Tuning a minibinder against ribosomal protein bS20

The binder covers a strongly basic surface of small ribosomal subunit protein bS20 from unclassified Planctomycetota, where helices rich in arginine and lysine lie beside a short loop. The binder itself is a helical miniprotein of 63 residues. All structures and outcomes here are computed predictions, untested at the bench.

Target sequence: MPHTRSAKKRHRQNVRRRARNKPVKTHLKTRVKKFNAAIAAGDAEQAKKQQLLLQKSFDRAVGRRIIHRNQARRKKSAAGLKLNKLLRADAGT

Starting binder: SRRERAIRRTLRALRDARGEGAVREAIWRSNRLYDDLLIAAGVDSMDMDELVDFALRILRENA

The predicted pose of the binder on its target:
Amino acid sequence: MPHTRSAKKRHRQNVRRRARNKPVKTHLKTRVKKFNAAIAAGDAEQAKKQQLLLQKSFDRAVGRRIIHRNQARRKKSAAGLKLNKLLRADAGT
Amino acid sequence: SRRERAIRRTLRALRDARGEGAVREAIWRSNRLYDDLLIAAGVDSMDMDELVDFALRILRENA
Repeated sequence: MPHTRSAKKRHRQNVRRRARNKPVKTHLKTRVKKFNAAIAAGDAEQAKKQQLLLQKSFDRAVGRRIIHRNQARRKKSAAGLKLNKLLRADAGT
Repeated sequence: SRRERAIRRTLRALRDARGEGAVREAIWRSNRLYDDLLIAAGVDSMDMDELVDFALRILRENA
């Protein structure tokens, strides 16, 4: 049976954690957006640059325990697949 | 669902052994539990805070 003091402590900790992590999560979304824009533009050099920045940002967020490593793995893998598809299209003629 | 019932059994065993506060760490440490919760939630991706909230709802539900 939860104690009122314990529930209030857990709530405050959750509020502080969510507030600390929100700017980082926003930054990750921005990295994904910039990468996807480079892919849509067909700009292979910018897409390569943005992929490296995306990987660094996600790895750092995992190390800070802000996102789960499986979420980061899937986001990095999806970006890698998109970049490889772009690079093969550029090379394939 | 069968997956949701299996998750509930796992989370209730965890609660009984270590308390409800252990759920976040258990999801963090277990790639399988993390992925099983996403499948049960029906999404490809979910914020860790949201996934913990979802897991706690499963744990507390008596249906």

On the target, one helical stretch presents Arg17, Arg18 and Lys25, the loop runs from Arg65 to His68, and the following helix presents Arg69, Asn70, Gln71 and Arg74. Mutations are always in the binder, and each mutant is built from and compared with the current lead, the best design so far.

The first mutant combines R12E and S45A. Arg12, in helix 1, has no lasting target contact, while loop residue Ser45 hydrogen-bonds to target Gln71. Predicted binding is stronger, and this becomes the current lead. Ala45 now rests against Gln71, and Glu12 makes no stable contact. Either the new packing or a more negative charge near a basic target could be responsible.

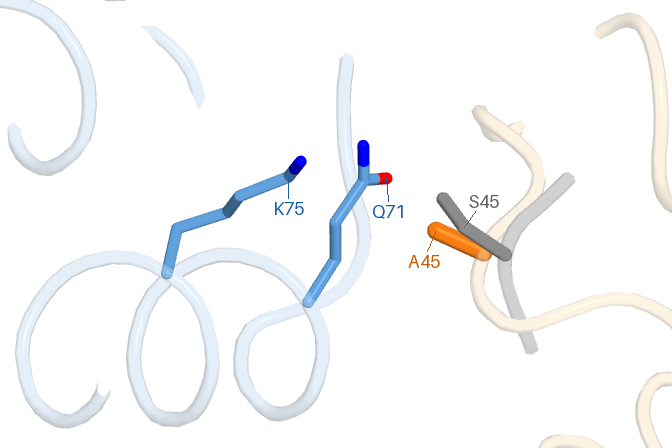
S45A beside target Gln71 and Lys75, with the old side chain gray, the new one orange and target residues blue. Each close-up shows one of several predicted models, with close polar atoms joined by dashes; the text counts only contacts that most of the models share.

N31D changes a helix 3 asparagine that hydrogen-bonds to target Arg69 and lies against Asn70. Computed binding goes down sharply. Asp31 holds no contact, the binder shifts, and its Trp28 loses contacts with target Val62 and Arg69. The site seems to need the neutral amide more than an extra negative charge.

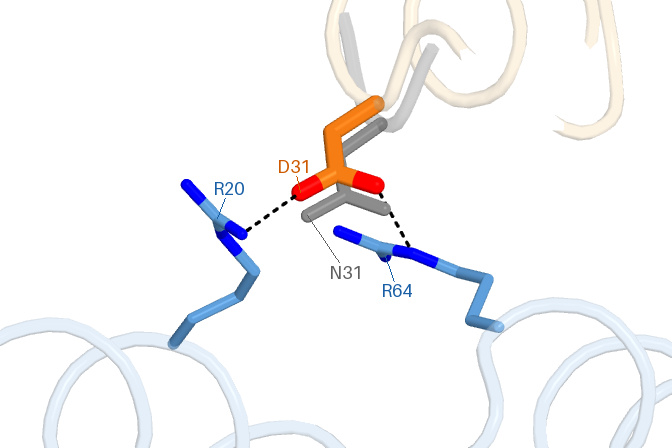
N31D with target Arg20 and Arg64, the old binder overlaid on the new pose.

E25I replaces a helix 2 glutamate that forms a salt bridge with target Arg65. The mutation is expected to hurt badly. Ile25 finds no partner, and binder Met48 loses its packing against target Ile67. A hydrocarbon side chain cannot replace the charge pair, which probably steadies the binder on the loop.

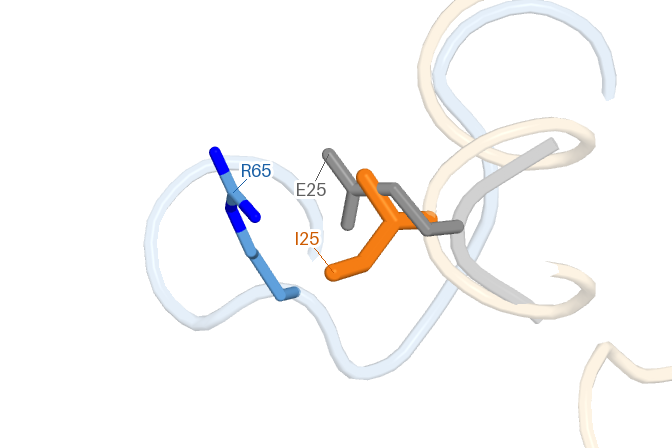
E25I beside target Arg65.

Y34V and D35N come together in helix 3, where Tyr34 lies against target His68, Asn70 and Gln71, and Asp35 pairs with Arg74. The mutant is far inferior by the score. Neither new residue keeps a contact, the binder moves, and its Ile27 and Trp28 lose backbone hydrogen bonds to the target. The missing ring, the missing charge or both may be to blame.

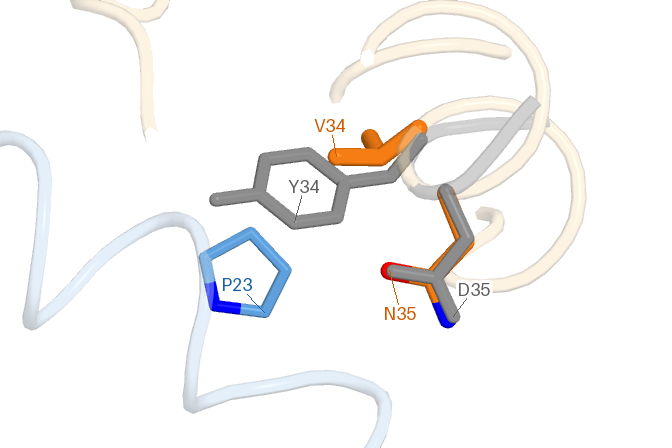
Y34V and D35N with target Pro23, the old binder overlaid on the new pose.

D35E lengthens the acid that pairs with target Arg74 by one carbon. Computed binding goes up, and the mutation is carried forward. Glu35 keeps the salt bridge and also hydrogen-bonds to target Asn70, so the extra reach apparently lets one side chain serve both partners.

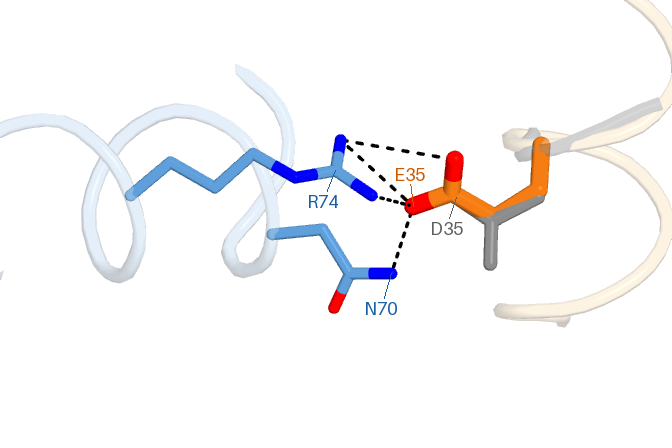
D35E with target Asn70 and Arg74.

D44G removes a loop side chain that only grazes target Arg74. Predicted binding is much weaker, and the binder can no longer be placed reliably. So slight a contact does not explain this, although glycine may loosen the loop, and a negative charge is lost.

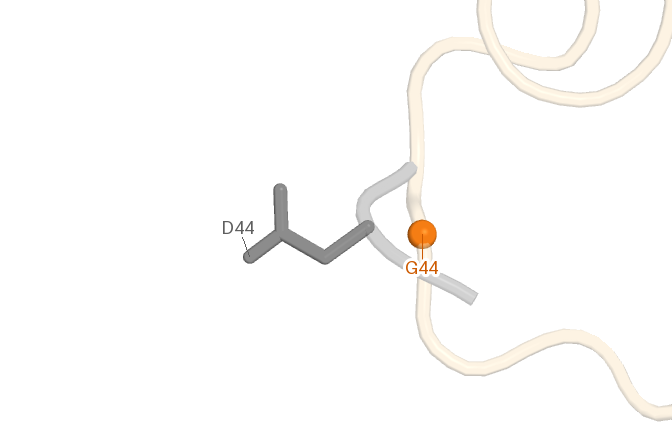
D44G, overlaid on the earlier design's pose.

L51F puts an aromatic ring in helix 4, where Leu51 just brushes target His68. It is expected to hurt greatly. No dependable binding arrangement emerges, perhaps because the larger ring disturbs the binder's own packing or crowds the target loop.

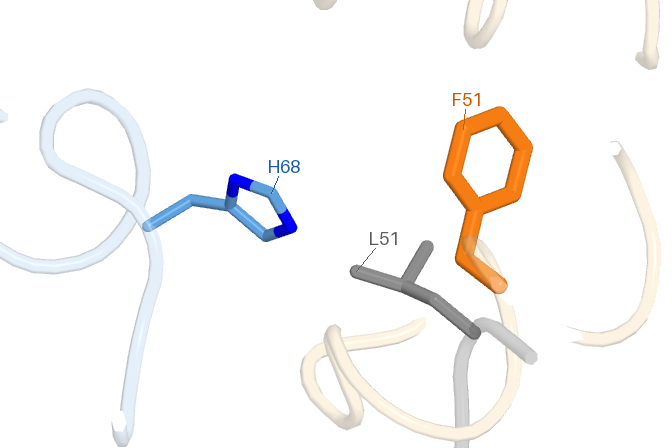
L51F near target His68.

N31D is now tried with Glu35 in place, again changing the residue that hydrogen-bonds to target Arg69. Computed binding falls steeply, this time leaving the binder's position uncertain. The longer acid at position 35 evidently does not make the amide dispensable.

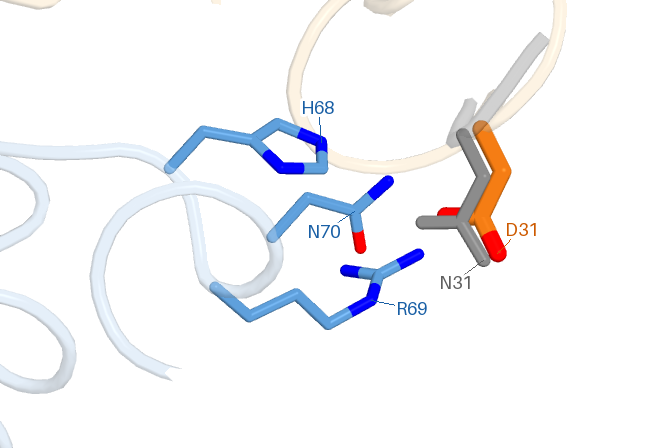
N31D on the earlier design's pose, with target His68, Arg69 and Asn70.

E35D and M48F are made together. Glu35 engages target Asn70 and Arg74, while Met48, in helix 4, nestles against Ile66, Ile67 and His68 and shares a main-chain hydrogen bond with Ile66. The mutant is much inferior by the score and has no well-defined placement. E35D undoes an earlier gain, but this pair alone cannot apportion the loss.

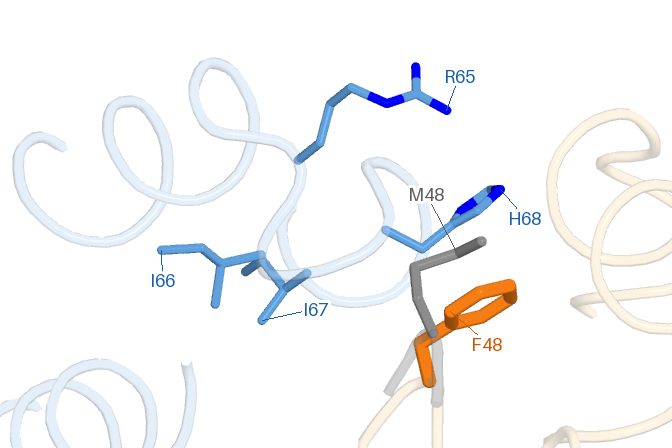
M48F beside the target loop from Arg65 to His68.

M48F alone alters the same contact with the target loop while keeping Glu35. Predicted binding is far weaker, and the docking is again unreliable. Phenylalanine is therefore damaging by itself, probably because a rigid ring cannot follow the loop as flexible methionine does.

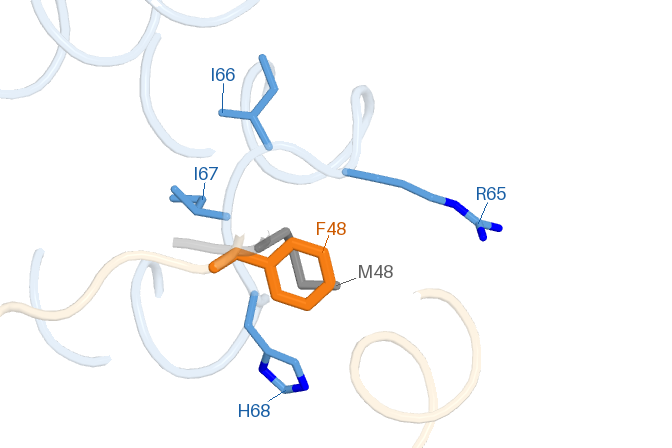
M48F on the earlier design's pose, with target Arg65 to His68.

E20P and S30N change Glu20, a helix 2 residue without a persistent target contact, and Ser30, a loop residue that skims target His68 and Arg69. The mutant is superior by the score and becomes the current lead. Neither new residue contacts the target consistently, so contacts do not explain the gain. One or both may favor the binder's bound shape.

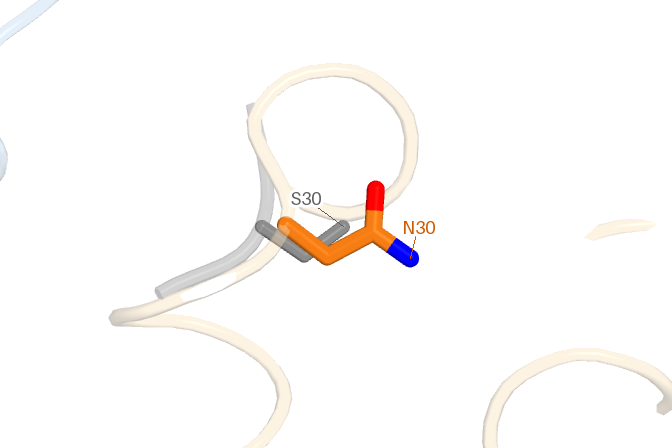
Close-up of S30N in the binder.

W28Y is paired with D47H. Trp28, in helix 2, leans on target Val62 and Arg65 and has a backbone hydrogen bond with Arg69, while loop residue Asp47 lies against Lys25 in a salt bridge. Computed binding drops a long way, and no trustworthy complex is predicted. The smaller ring and the lost charge are both plausible causes.

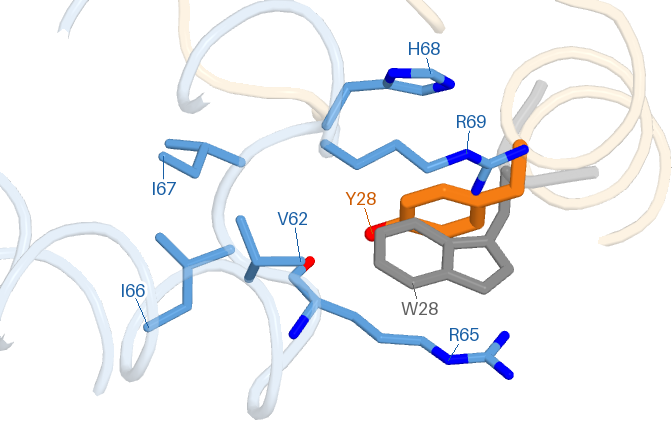
W28Y on the earlier design's pose, with target Val62 and Arg65 to Arg69.

R29H and D53K alter Arg29 in helix 2, which lightly touches target Arg69, and Asp53 in helix 4, which pairs with Arg18. Together they are expected to hurt severely, and the binder's placement becomes uncertain. Lys53 would plausibly repel Arg18, though His29 may contribute too.

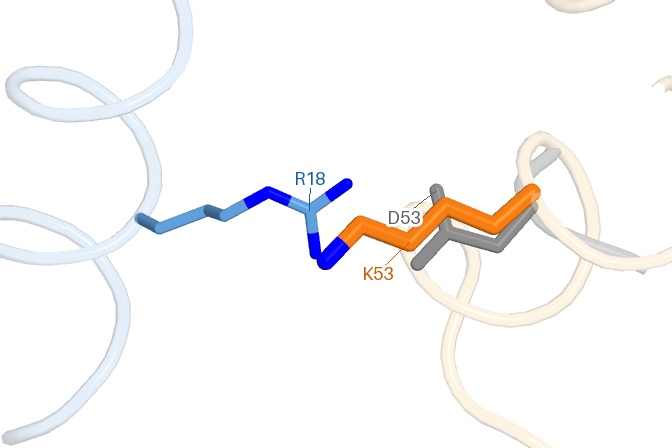
D53K on the earlier design's pose, with target Arg18.

L38M and M48Q change Leu38 in helix 3, marginally in contact with target Arg74, and the methionine lying along the target loop. Predicted binding is much weaker. Met38 remains marginal, and Gln48 keeps the main-chain bond and the packing with target Ile66 and Ile67 but loses His68. A polar amide may suit this largely nonpolar patch poorly, but its effect is not isolated.

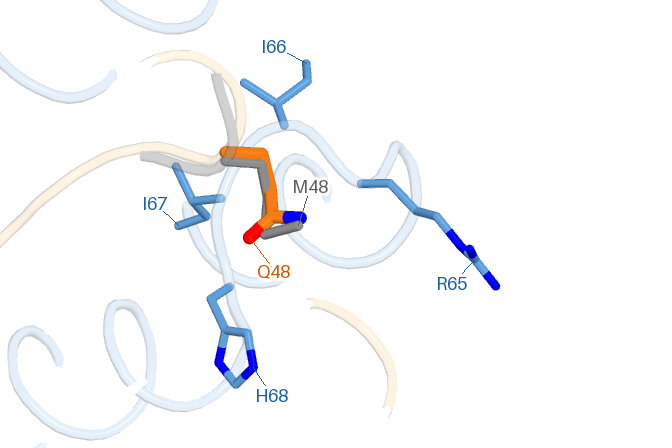
M48Q with target Arg65, Ile66, Ile67 and His68.

D47H and D49N replace two acids that both pair with target Lys25. Asp49, in helix 4, also forms a salt bridge with target Arg17 and rests against Arg18. The mutant is far inferior by the score, with no reliable bound position. Removing both charges likely weakens attraction to this basic helix, though their separate shares are unknown.

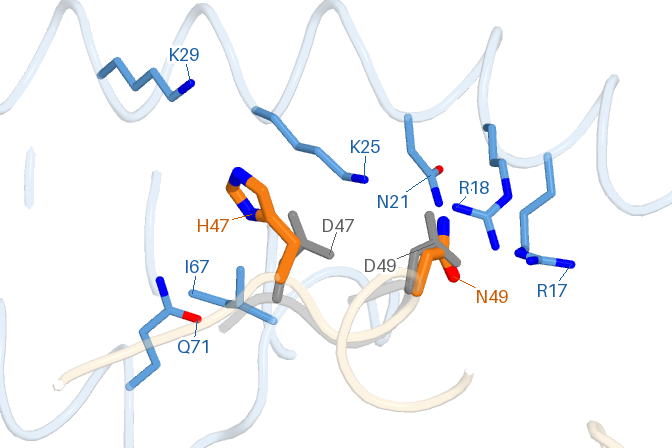
D47H and D49N on the earlier design's pose, with target residues including Arg17, Arg18 and Lys25.

N31E puts a longer, acidic side chain in place of the asparagine bonded to target Arg69. Computed binding goes down heavily, and the binder has no convincing placement. Both acids fare badly here, which suggests that the amide's neutrality or its ability to donate hydrogen bonds matters.

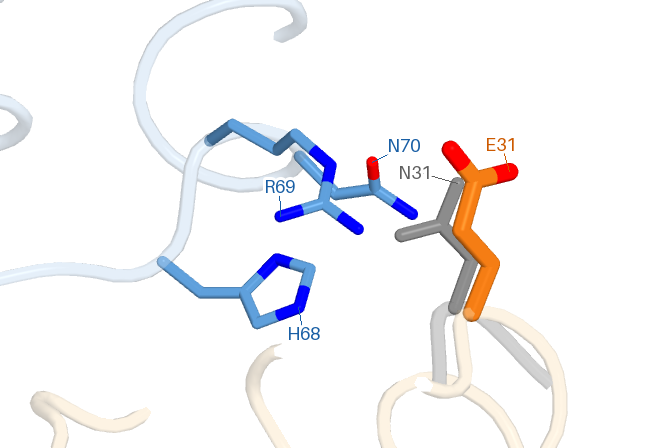
N31E on the earlier design's pose, with target His68, Arg69 and Asn70.

The best design overall carries R12E, E20P, S30N, D35E and S45A. Its predicted binding is far stronger than that of the starting binder, and its interface is modelled with confidence.

Final binder: SRRERAIRRTLEALRDARGPGAVREAIWRNNRLYEDLLIAAGVDAMDMDELVDFALRILRENA

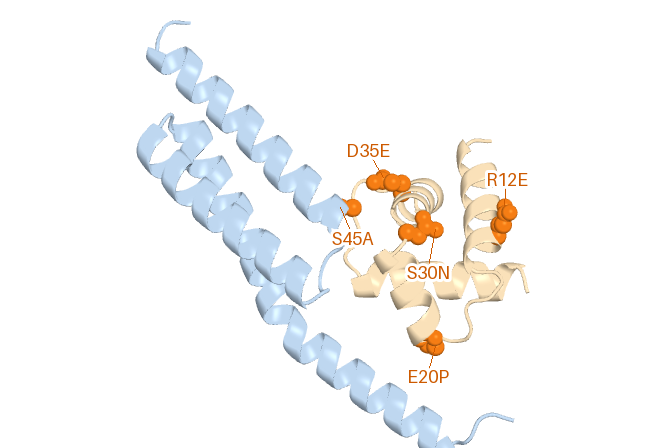
The final complex, with the target pale blue, the binder pale orange and side chains that differ from the start as orange spheres.

The predictions favor a binder whose acids meet particular basic residues of the target: Glu25 with Arg65, Asp47 with Lys25, Asp49 with Arg17 and Lys25, and Asp53 with Arg18. At binder position 35 they prefer glutamate to aspartate, reaching both Asn70 and Arg74, and this is the only gain traced to a single mutation.

Around the target loop, they favor flexible, nonpolar methionine at binder position 48, a neutral amide at 31 and leucine over phenylalanine at 51. The binder's aromatic Trp28 and Tyr34 and its small Ala45 are also worth keeping, although the evidence for them, as for the acids at 47, 49 and 53, comes from paired mutations. The predictions argue against removing or reversing interface acids, placing phenylalanine at 48 or 51, and putting glycine at 44. They also argue against an acid at 31, since even on a very basic target a negative charge has to suit its position.